# Side-chain swaps in a minibinder against aspartate 1-decarboxylase

The site on bacterial aspartate 1-decarboxylase posed a problem of mixed chemistry: loops and strands set acidic and basic side chains beside small nonpolar patches. A helical binder had to cover those patches while accommodating the charges around them.

Target sequence: MLRIVLGGKIHRASVTGCELEYEGSLEVDQDLLDKVDMIPGEKVDVYNITNGARFSTYLIAGKRGSKVVCVKGAAARLCEPADKIIIATYRMIDESEVRTFKPRILRMNEDNTPIGH

Starting binder: GLLEHVREVIAKTRALVAKLEGENRELFMGFVEEAKARVEKVMATGVVDSARLVDLARRYDAKYEERKGGMPMRTRHAIKSLIVKLRILARAQ

This is the structural model for those sequences.
Amino acid sequence: MLRIVLGGKIHRASVTGCELEYEGSLEVDQDLLDKVDMIPGEKVDVYNITNGARFSTYLIAGKRGSKVVCVKGAAARLCEPADKIIIATYRMIDESEVRTFKPRILRMNEDNTPIGH
Amino acid sequence: GLLEHVREVIAKTRALVAKLEGENRELFMGFVEEAKARVEKVMATGVVDSARLVDLARRYDAKYEERKGGMPMRTRHAIKSLIVKLRILARAQ
Repeated sequence: MLRIVLGGKIHRASVTGCELEYEGSLEVDQDLLDKVDMIPGEKVDVYNITNGARFSTYLIAGKRGSKVVCVKGAAARLCEPADKIIIATYRMIDESEVRTFKPRILRMNEDNTPIGH
Repeated sequence: GLLEHVREVIAKTRALVAKLEGENRELFMGFVEEAKARVEKVMATGVVDSARLVDLARRYDAKYEERKGGMPMRTRHAIKSLIVKLRILARAQ
């Protein structure tokens, strides 16, 4: 039996841009995606700490080193630059492996660098 | 990387600010030109003057909050995005 569990999380990322006139996506610096094993094209859930909004979208890769976190499309109406968000992916894991599976989690400084790295 | 991305944000912000009228156009064009000058200096010297970047971001964040209601959403988002990017650049030590 498969269970849906947290796969990766970026906690308190600072939104660096909101672009309404693009197809819905979340652009994230690929260096950050790599650290939490998130893949461009993958579905993500976004929880806006600042205003409480929640939405789902998909990832696109931002330039490495840019520290970009940009909300694109209709979801841009749910965020403002400087908002703090949680970015989460979920995985379907066989029940027999769930106890040993560990999600990858980053907690972010104000400048979109990981805390403690 | 970060500097090149900030330059792109400056260019996008400038284009949107140029479409504003009156005092807001003059004020935020001044912001864009000051941000451009600071980023160009970092590119030329390799040195990030964190205090000046923080001061620039702080001054224009206050002005942004005062004037944001009088600007189109796309333009105010671009201005705020640039402010956020300058704070990020200031911490790249």

Nothing was tested in the laboratory; all structures and binding effects were computed. The 93-residue binder met the target through helices 1 and 4. Each step was compared with the parent sequence, the best design up to that point.

## p.Lys12Arg + p.His77Asn + p.Lys80Tyr

In helix 1, Lys12 formed a salt bridge with target Glu19. In helix 4, His77 touched target Cys18 and Pro81 and hydrogen-bonded to target Glu80, while Lys80 lay against the same proline. A large predicted loss followed, with no reliable binding pose. Asparagine may have been too small to replace the histidine ring, though no swap was isolated.

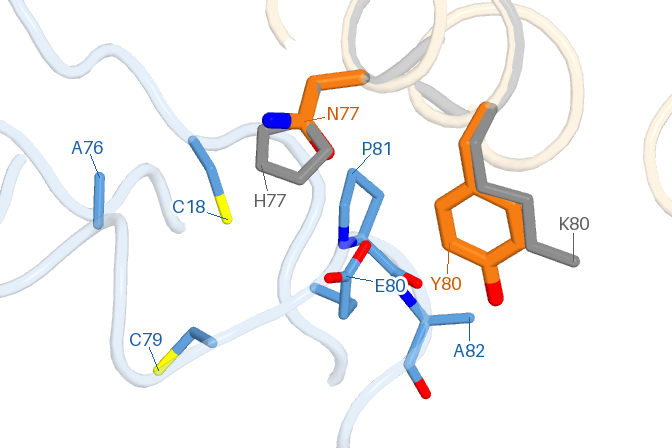
p.His77Asn + p.Lys80Tyr overlaid on the parent pose near target Cys18, Glu80 and Pro81, with old side chains gray, new ones orange and target residues blue. Each close-up shows one of several predicted models, with close polar atoms joined by dashes; only those that persist from model to model count as bonds in the text.

## p.Leu2Ile + p.Arg76Met

Leu2, at the start of helix 1, rested on target Ser66, and Arg76 in helix 4 paired with target Glu80. The result was a predicted loss. Ile2 kept its contact, but Met76 found no partner and His77 lost its hydrogen bond, suggesting a cost from weaker polar pairing around that glutamate.

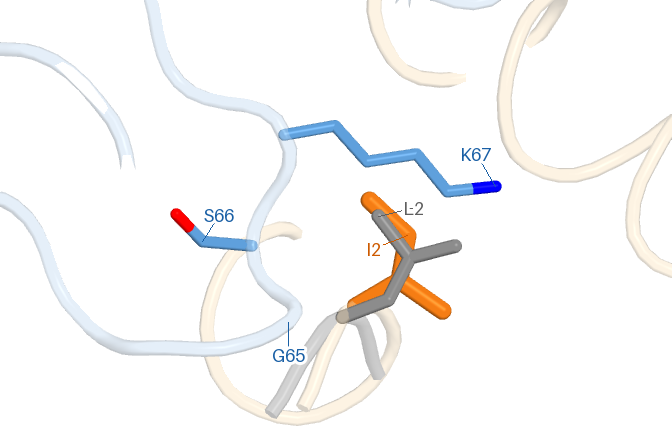
p.Leu2Ile beside target Gly65, Ser66 and Lys67.

## p.Ile88Val + p.Arg91Glu

Near the end of helix 4, Ile88 packed against target Lys67 and Asp111, and Arg91 against the same aspartate. The predicted loss was large, and the binder could not be placed with confidence. Valine offered less packing surface, and glutamate may have repelled the aspartate.

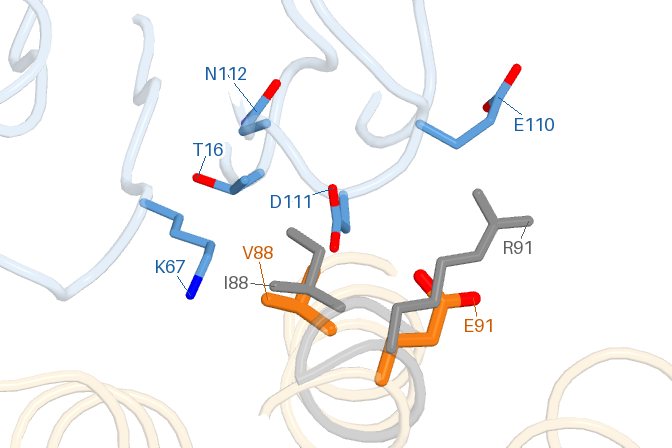
p.Ile88Val + p.Arg91Glu near target Lys67, Glu110 and Asp111.

## p.Arg74Glu + p.Thr75Val

Early in helix 4, Arg74 made a salt bridge with target Glu21; Thr75 had no lasting contact. The pair gave a predicted gain and was carried forward. Glu74 only grazed that glutamate and Val75 stayed off the target, but binder Met73 now packed against target Arg77. This contact may have helped, although the benefit of giving up a salt bridge was not clearly explained.

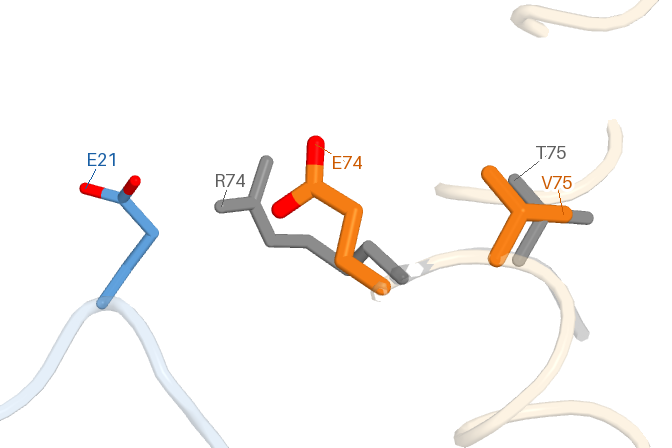
p.Arg74Glu + p.Thr75Val near target Glu21.

## p.Leu2Glu + p.Ser81Asp + p.Arg91Met

Ser81, midway along helix 4, hydrogen-bonded to the backbone of target Thr16, while Leu2 and Arg91 touched target Ser66 and Asp111, respectively. These swaps produced a large predicted loss. The binder shifted, Glu2 and Met91 were left unpaired, and Asp81 merely brushed target Pro81. The missing backbone hydrogen bond may have contributed.

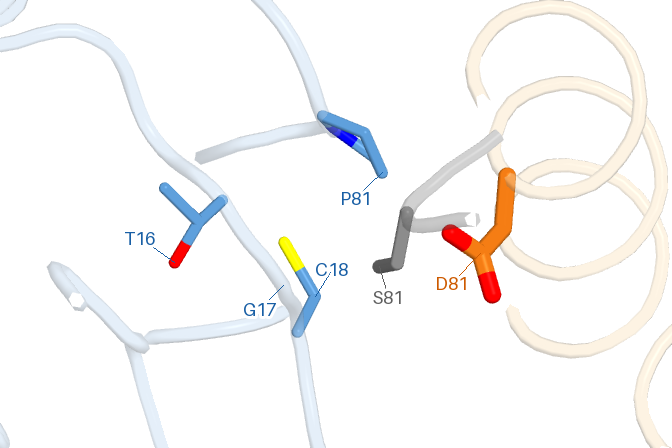
p.Ser81Asp beside target Thr16, Cys18 and Pro81.

## p.His5Arg + p.Ala18Glu + p.Ser81Gln

In helix 1, His5 covered target Ser66 and Val68, whereas Ala18 had no steady partner. Ser81 held its bond to target Thr16. Again the predicted loss was large. Gln81 kept that bond and reached target Pro81, but the pose moved, and neither Arg5 nor Glu18 engaged the target. The hydrogen bond alone was insufficient; serine's small size or histidine's ring may also have mattered.

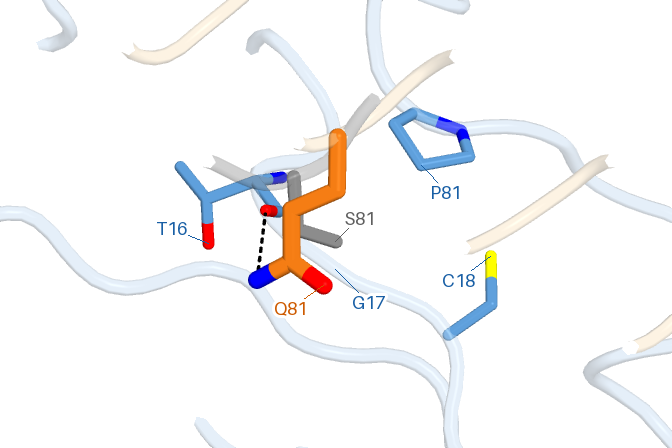
p.Ser81Gln beside target Thr16, Cys18 and Pro81.

## p.Gly30Ala + p.Tyr60Met

Neither Gly30 in helix 2 nor Tyr60 in helix 3 touched the target consistently. Replacing them brought a large predicted loss. The new residues also stayed clear, yet binder Met73 left target Leu20 and Arg77, and binder Arg76 lost its salt bridge. Altered packing within the binder may have disturbed helix 4.

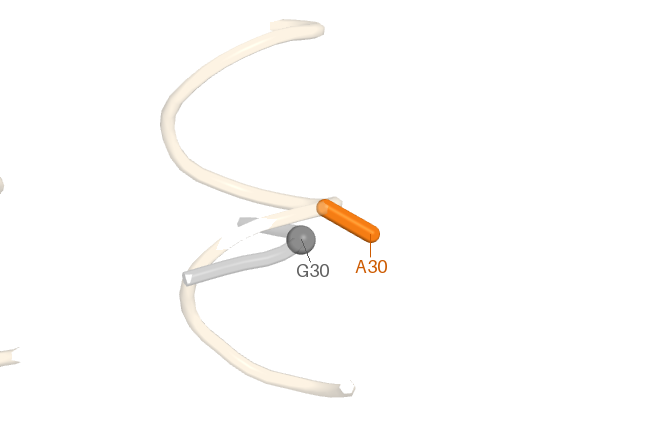
p.Gly30Ala, with no target residue close enough to draw.

## p.Met73Ile + p.Ile88Asn

Met73 spanned target Leu20 and Arg77, while Ile88 sat against target Lys67 and Asp111. This step incurred a large predicted loss. Ile73 retained only the arginine, Asn88 disengaged, and the shifted binder lost its helix 1 packing on target Ser66 and Val68. Polar asparagine was probably a poor substitute for isoleucine's hydrocarbon surface.

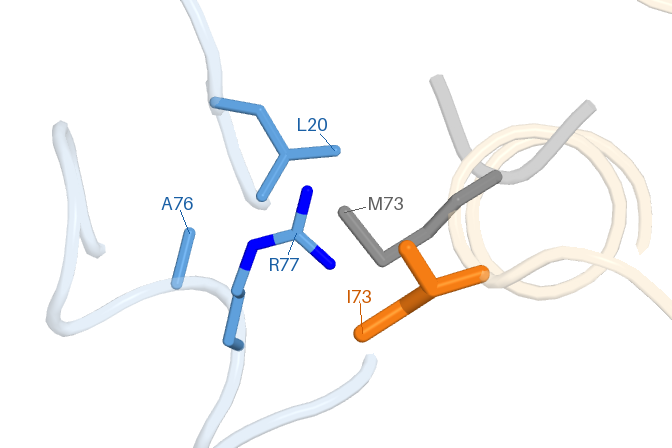
p.Met73Ile near target Leu20, Ala76 and Arg77.

## p.Arg76Asn + p.Ser81Val + p.Arg91Gln

The original residues contacted target Glu80, the Thr16 backbone and Asp111, respectively. A large loss was predicted, and no dependable pose emerged. Valine could not supply serine's side-chain hydrogen bond, and removing positive charges near target acids may have added to the cost.

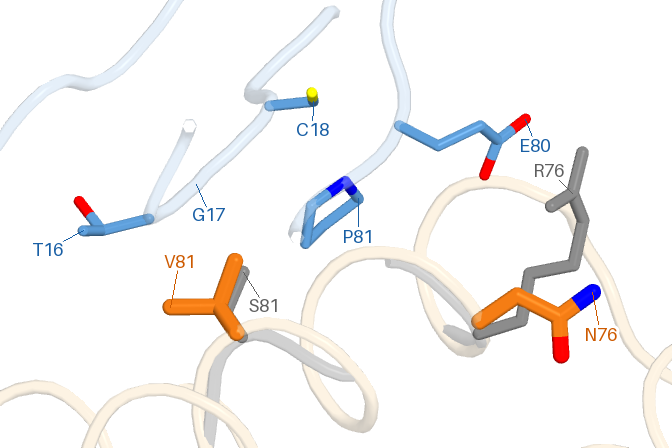
p.Ser81Val + p.Arg76Asn overlaid on the parent pose near target Thr16, Glu80 and Pro81.

## p.Glu74Gln + p.His77Thr

Glu74 lay just within reach of target Glu21, and His77 contacted target Cys18, Glu80 and Pro81. The outcome was a large predicted loss, with the docking left uncertain. As with asparagine earlier, a small polar residue at binder position 77 probably left the histidine's space underfilled.

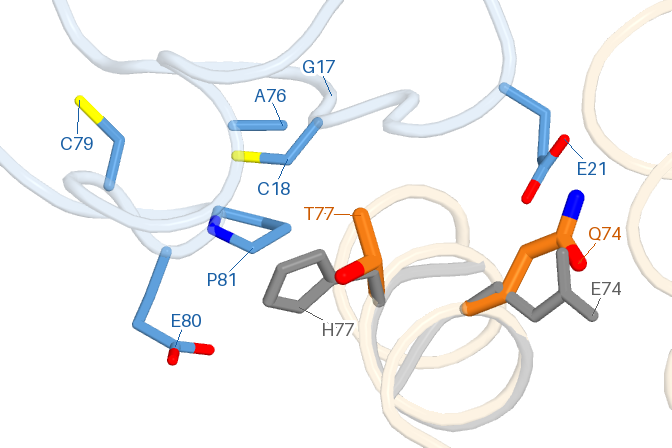
p.His77Thr + p.Glu74Gln overlaid on the parent pose near target Cys18, Glu21, Glu80 and Pro81.

## p.Asp55Glu + p.His77Tyr

Asp55 in helix 3 had no regular target contact; His77 lay against target Cys18 and Pro81, bonded to Glu80. The variant showed a predicted loss. Glu55 remained unengaged, while Tyr77 added packing on target Leu20 and Glu80 and hydrogen bonds to the backbone of target Ala76 and Cys79. However, binder Met73 lost target Arg77 and binder Arg76 lost its salt bridge, so the larger ring may have displaced its neighbors.

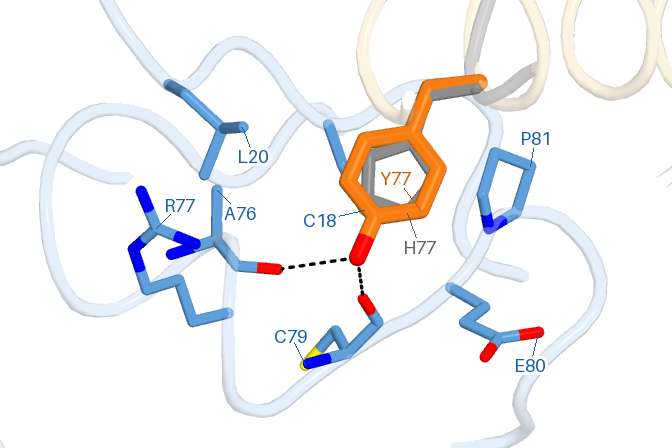
p.His77Tyr among target Cys18, Leu20, Ala76, Cys79, Glu80 and Pro81.

## p.Ser81Asp + p.Val84Asp

Ser81 bonded to target Thr16, and Val84, a turn further along, nestled against target Thr16, Pro81 and Ala82. The aspartates caused a large predicted loss and left no credible pose. Burying carboxylates against this uncharged patch would probably have stripped them of water without compensation.

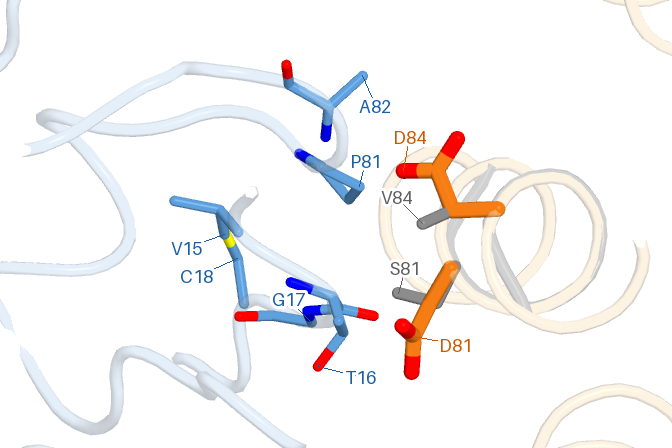
p.Val84Asp + p.Ser81Asp overlaid on the parent pose near target Thr16, Pro81 and Ala82.

## p.Arg52Lys + p.Ile83Val + p.Lys85Met

Arg52 in helix 3 and Ile83 in helix 4 lacked steady target contacts. Lys85 packed against target Thr16 and hydrogen-bonded to the backbone of target Ser66. Together the swaps yielded a large predicted gain, and the variant became the parent sequence.

Met85 kept only the threonine contact, and Lys52 and Val83 stayed off the target. Binder Leu2 loosened from target Ser66, and the polar bonds from binder Arg76 and His77 to target Glu80 disappeared. Contacts therefore did not explain the gain. Methionine may have been easier to bury than lysine, but its contribution was not isolated.

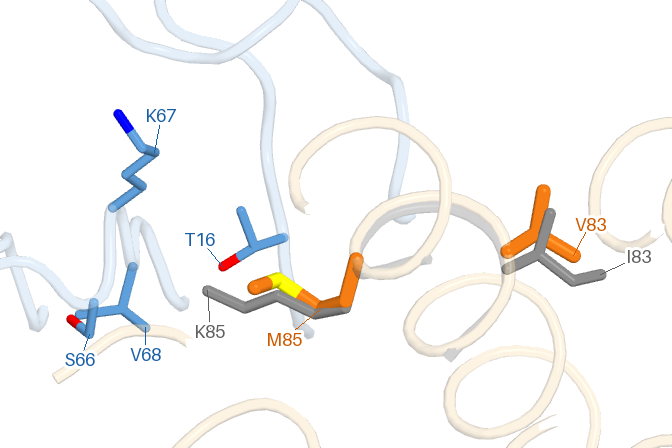
p.Lys85Met + p.Ile83Val near target Thr16, Ser66, Lys67 and Val68.

## p.Val84Ala + p.Ile88Thr

Val84 covered target Thr16, Pro81 and Ala82, and Ile88 adjoined target Lys67 and Asp111. Shrinking both led to a large predicted loss, without a trustworthy pose. Too little nonpolar surface probably remained on this face of helix 4.

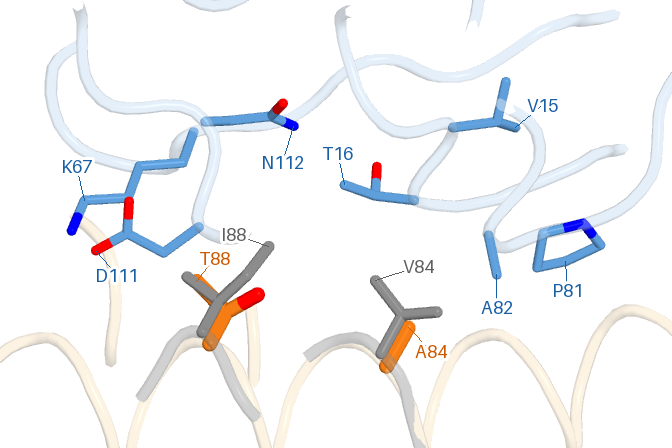
p.Ile88Thr + p.Val84Ala near target Thr16, Lys67, Pro81, Ala82 and Asp111.

## p.Met73Thr + p.Met85Leu

Met73 touched target Leu20 and Arg77, and Met85 touched target Thr16. Predicted binding was essentially unchanged, and the parent sequence was retained. Thr73 kept only the leucine contact, Leu85 preserved the threonine contact, and helix 1 gained hydrogen bonds to the backbone of target Gly65 and Ser66. Neither methionine appeared indispensable, although opposing effects could have cancelled.

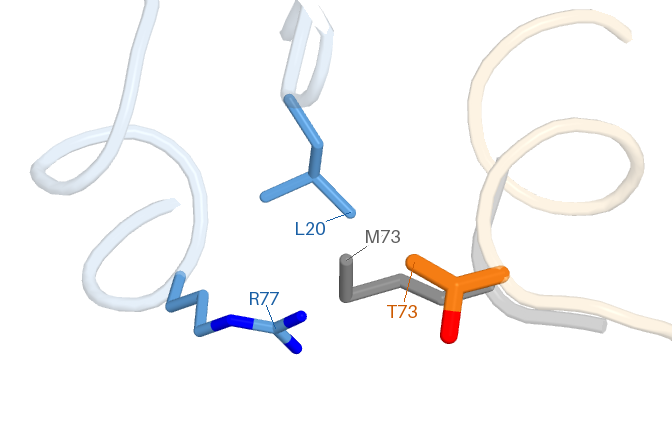
p.Met73Thr near target Leu20 and Arg77.

## p.Leu2Gln + p.Met85Thr

Leu2 by now only skimmed target Gly65, Ser66 and Lys67, while Met85 rested on target Thr16. These swaps registered a predicted loss. Gln2 was equally peripheral, but Thr85 scarcely reached its partner, and binder Glu74 approached the like-charged target Glu21. Reduced packing at binder position 85 was a plausible cause.

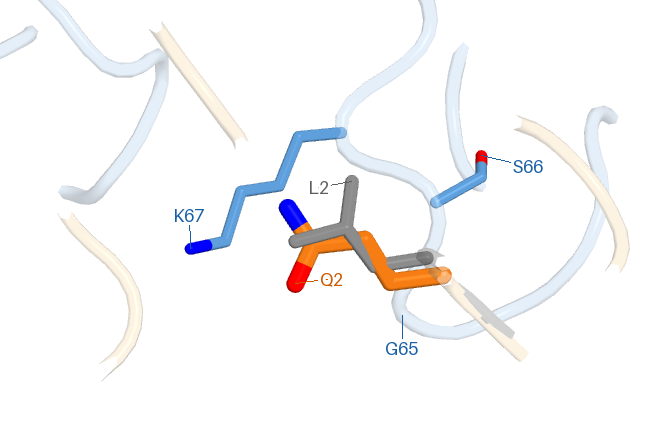
p.Leu2Gln beside target Gly65, Ser66 and Lys67.

## p.Lys12Trp + p.Ile88Leu

Lys12 paired with target Glu19, and Ile88 contacted target Lys67 and Asp111. A predicted loss resulted. Leu88 maintained both contacts and binder Leu2 engaged more closely, but Trp12 found no partner. The forfeited salt bridge was a likely cost, though leucine's different shape could also have contributed.

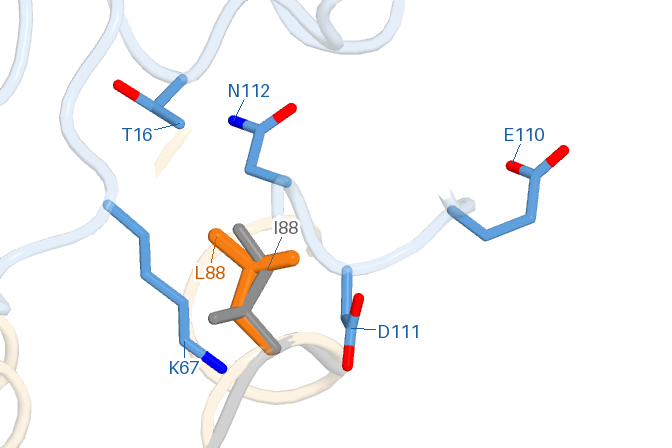
p.Ile88Leu near target Thr16, Lys67 and Asp111.

## p.Leu2Phe + p.Met85Phe + p.Arg91Ile

Leu2 grazed the target loop around Ser66, Met85 met target Thr16, and Arg91 met target Asp111. The combination came out as a predicted loss. Phe2 packed against target Ser66 and Lys67, Phe85 kept the threonine, and Ile91 touched target Glu110 and Asp111. Meanwhile, binder His5 lost target Val68 and binder Met73 lost target Leu20. The bulky rings may have unsettled the fit, and isoleucine offered no charge to complement the acids.

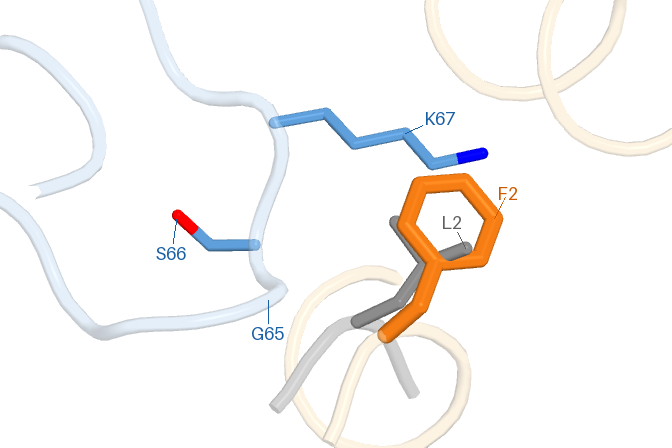
p.Leu2Phe beside target Gly65, Ser66 and Lys67.

## What the target wanted from a binder

The best design carried p.Arg52Lys + p.Arg74Glu + p.Thr75Val + p.Ile83Val + p.Lys85Met and showed a large predicted gain over the start, with a confidently modelled interface.

Final binder: GLLEHVREVIAKTRALVAKLEGENRELFMGFVEEAKARVEKVMATGVVDSAKLVDLARRYDAKYEERKGGMPMEVRHAIKSLVVMLRILARAQ

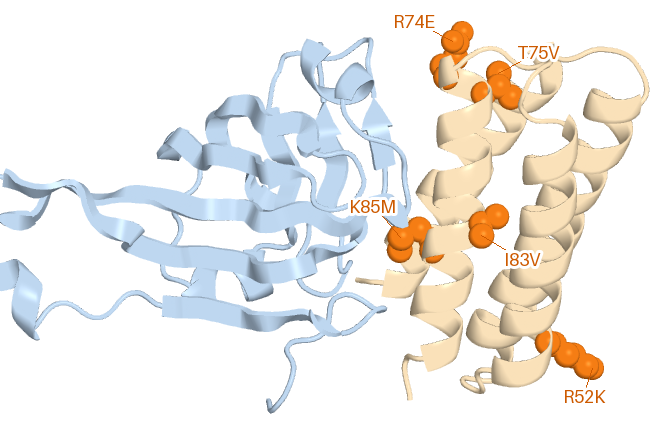
The final complex, with the target pale blue, the binder pale orange and side chains that differ from the start as orange spheres.

Because swaps were always combined, preferences at single positions remained inferences. The predictions favored an interface carried by helix 4: His77 against target Cys18, Glu80 and Pro81, a small hydrogen-bonding Ser81 at the target Thr16 backbone, and nonpolar Val84 and Ile88 covering target Pro81, Ala82 and Lys67. Binder position 85 suited methionine or leucine against target Thr16, while position 73, beside target Leu20, accepted methionine or threonine.

Around this core, the predictions favored keeping binder Lys80 on target Pro81, Arg91 beside target Asp111 and His5 on target Ser66 and Val68. Binder Glu4 and Lys12 supplied salt bridges to target Lys63 and Glu19, whereas those to target Glu21 and Glu80 appeared dispensable.

The predictions disfavored acids at binder positions 81 and 84, smaller or polar residues at 84 and 88, every tested replacement of His77 or Ser81, and the paired change at Gly30 and Tyr60. Added bulk that made new contacts while displacing existing ones brought no predicted gain.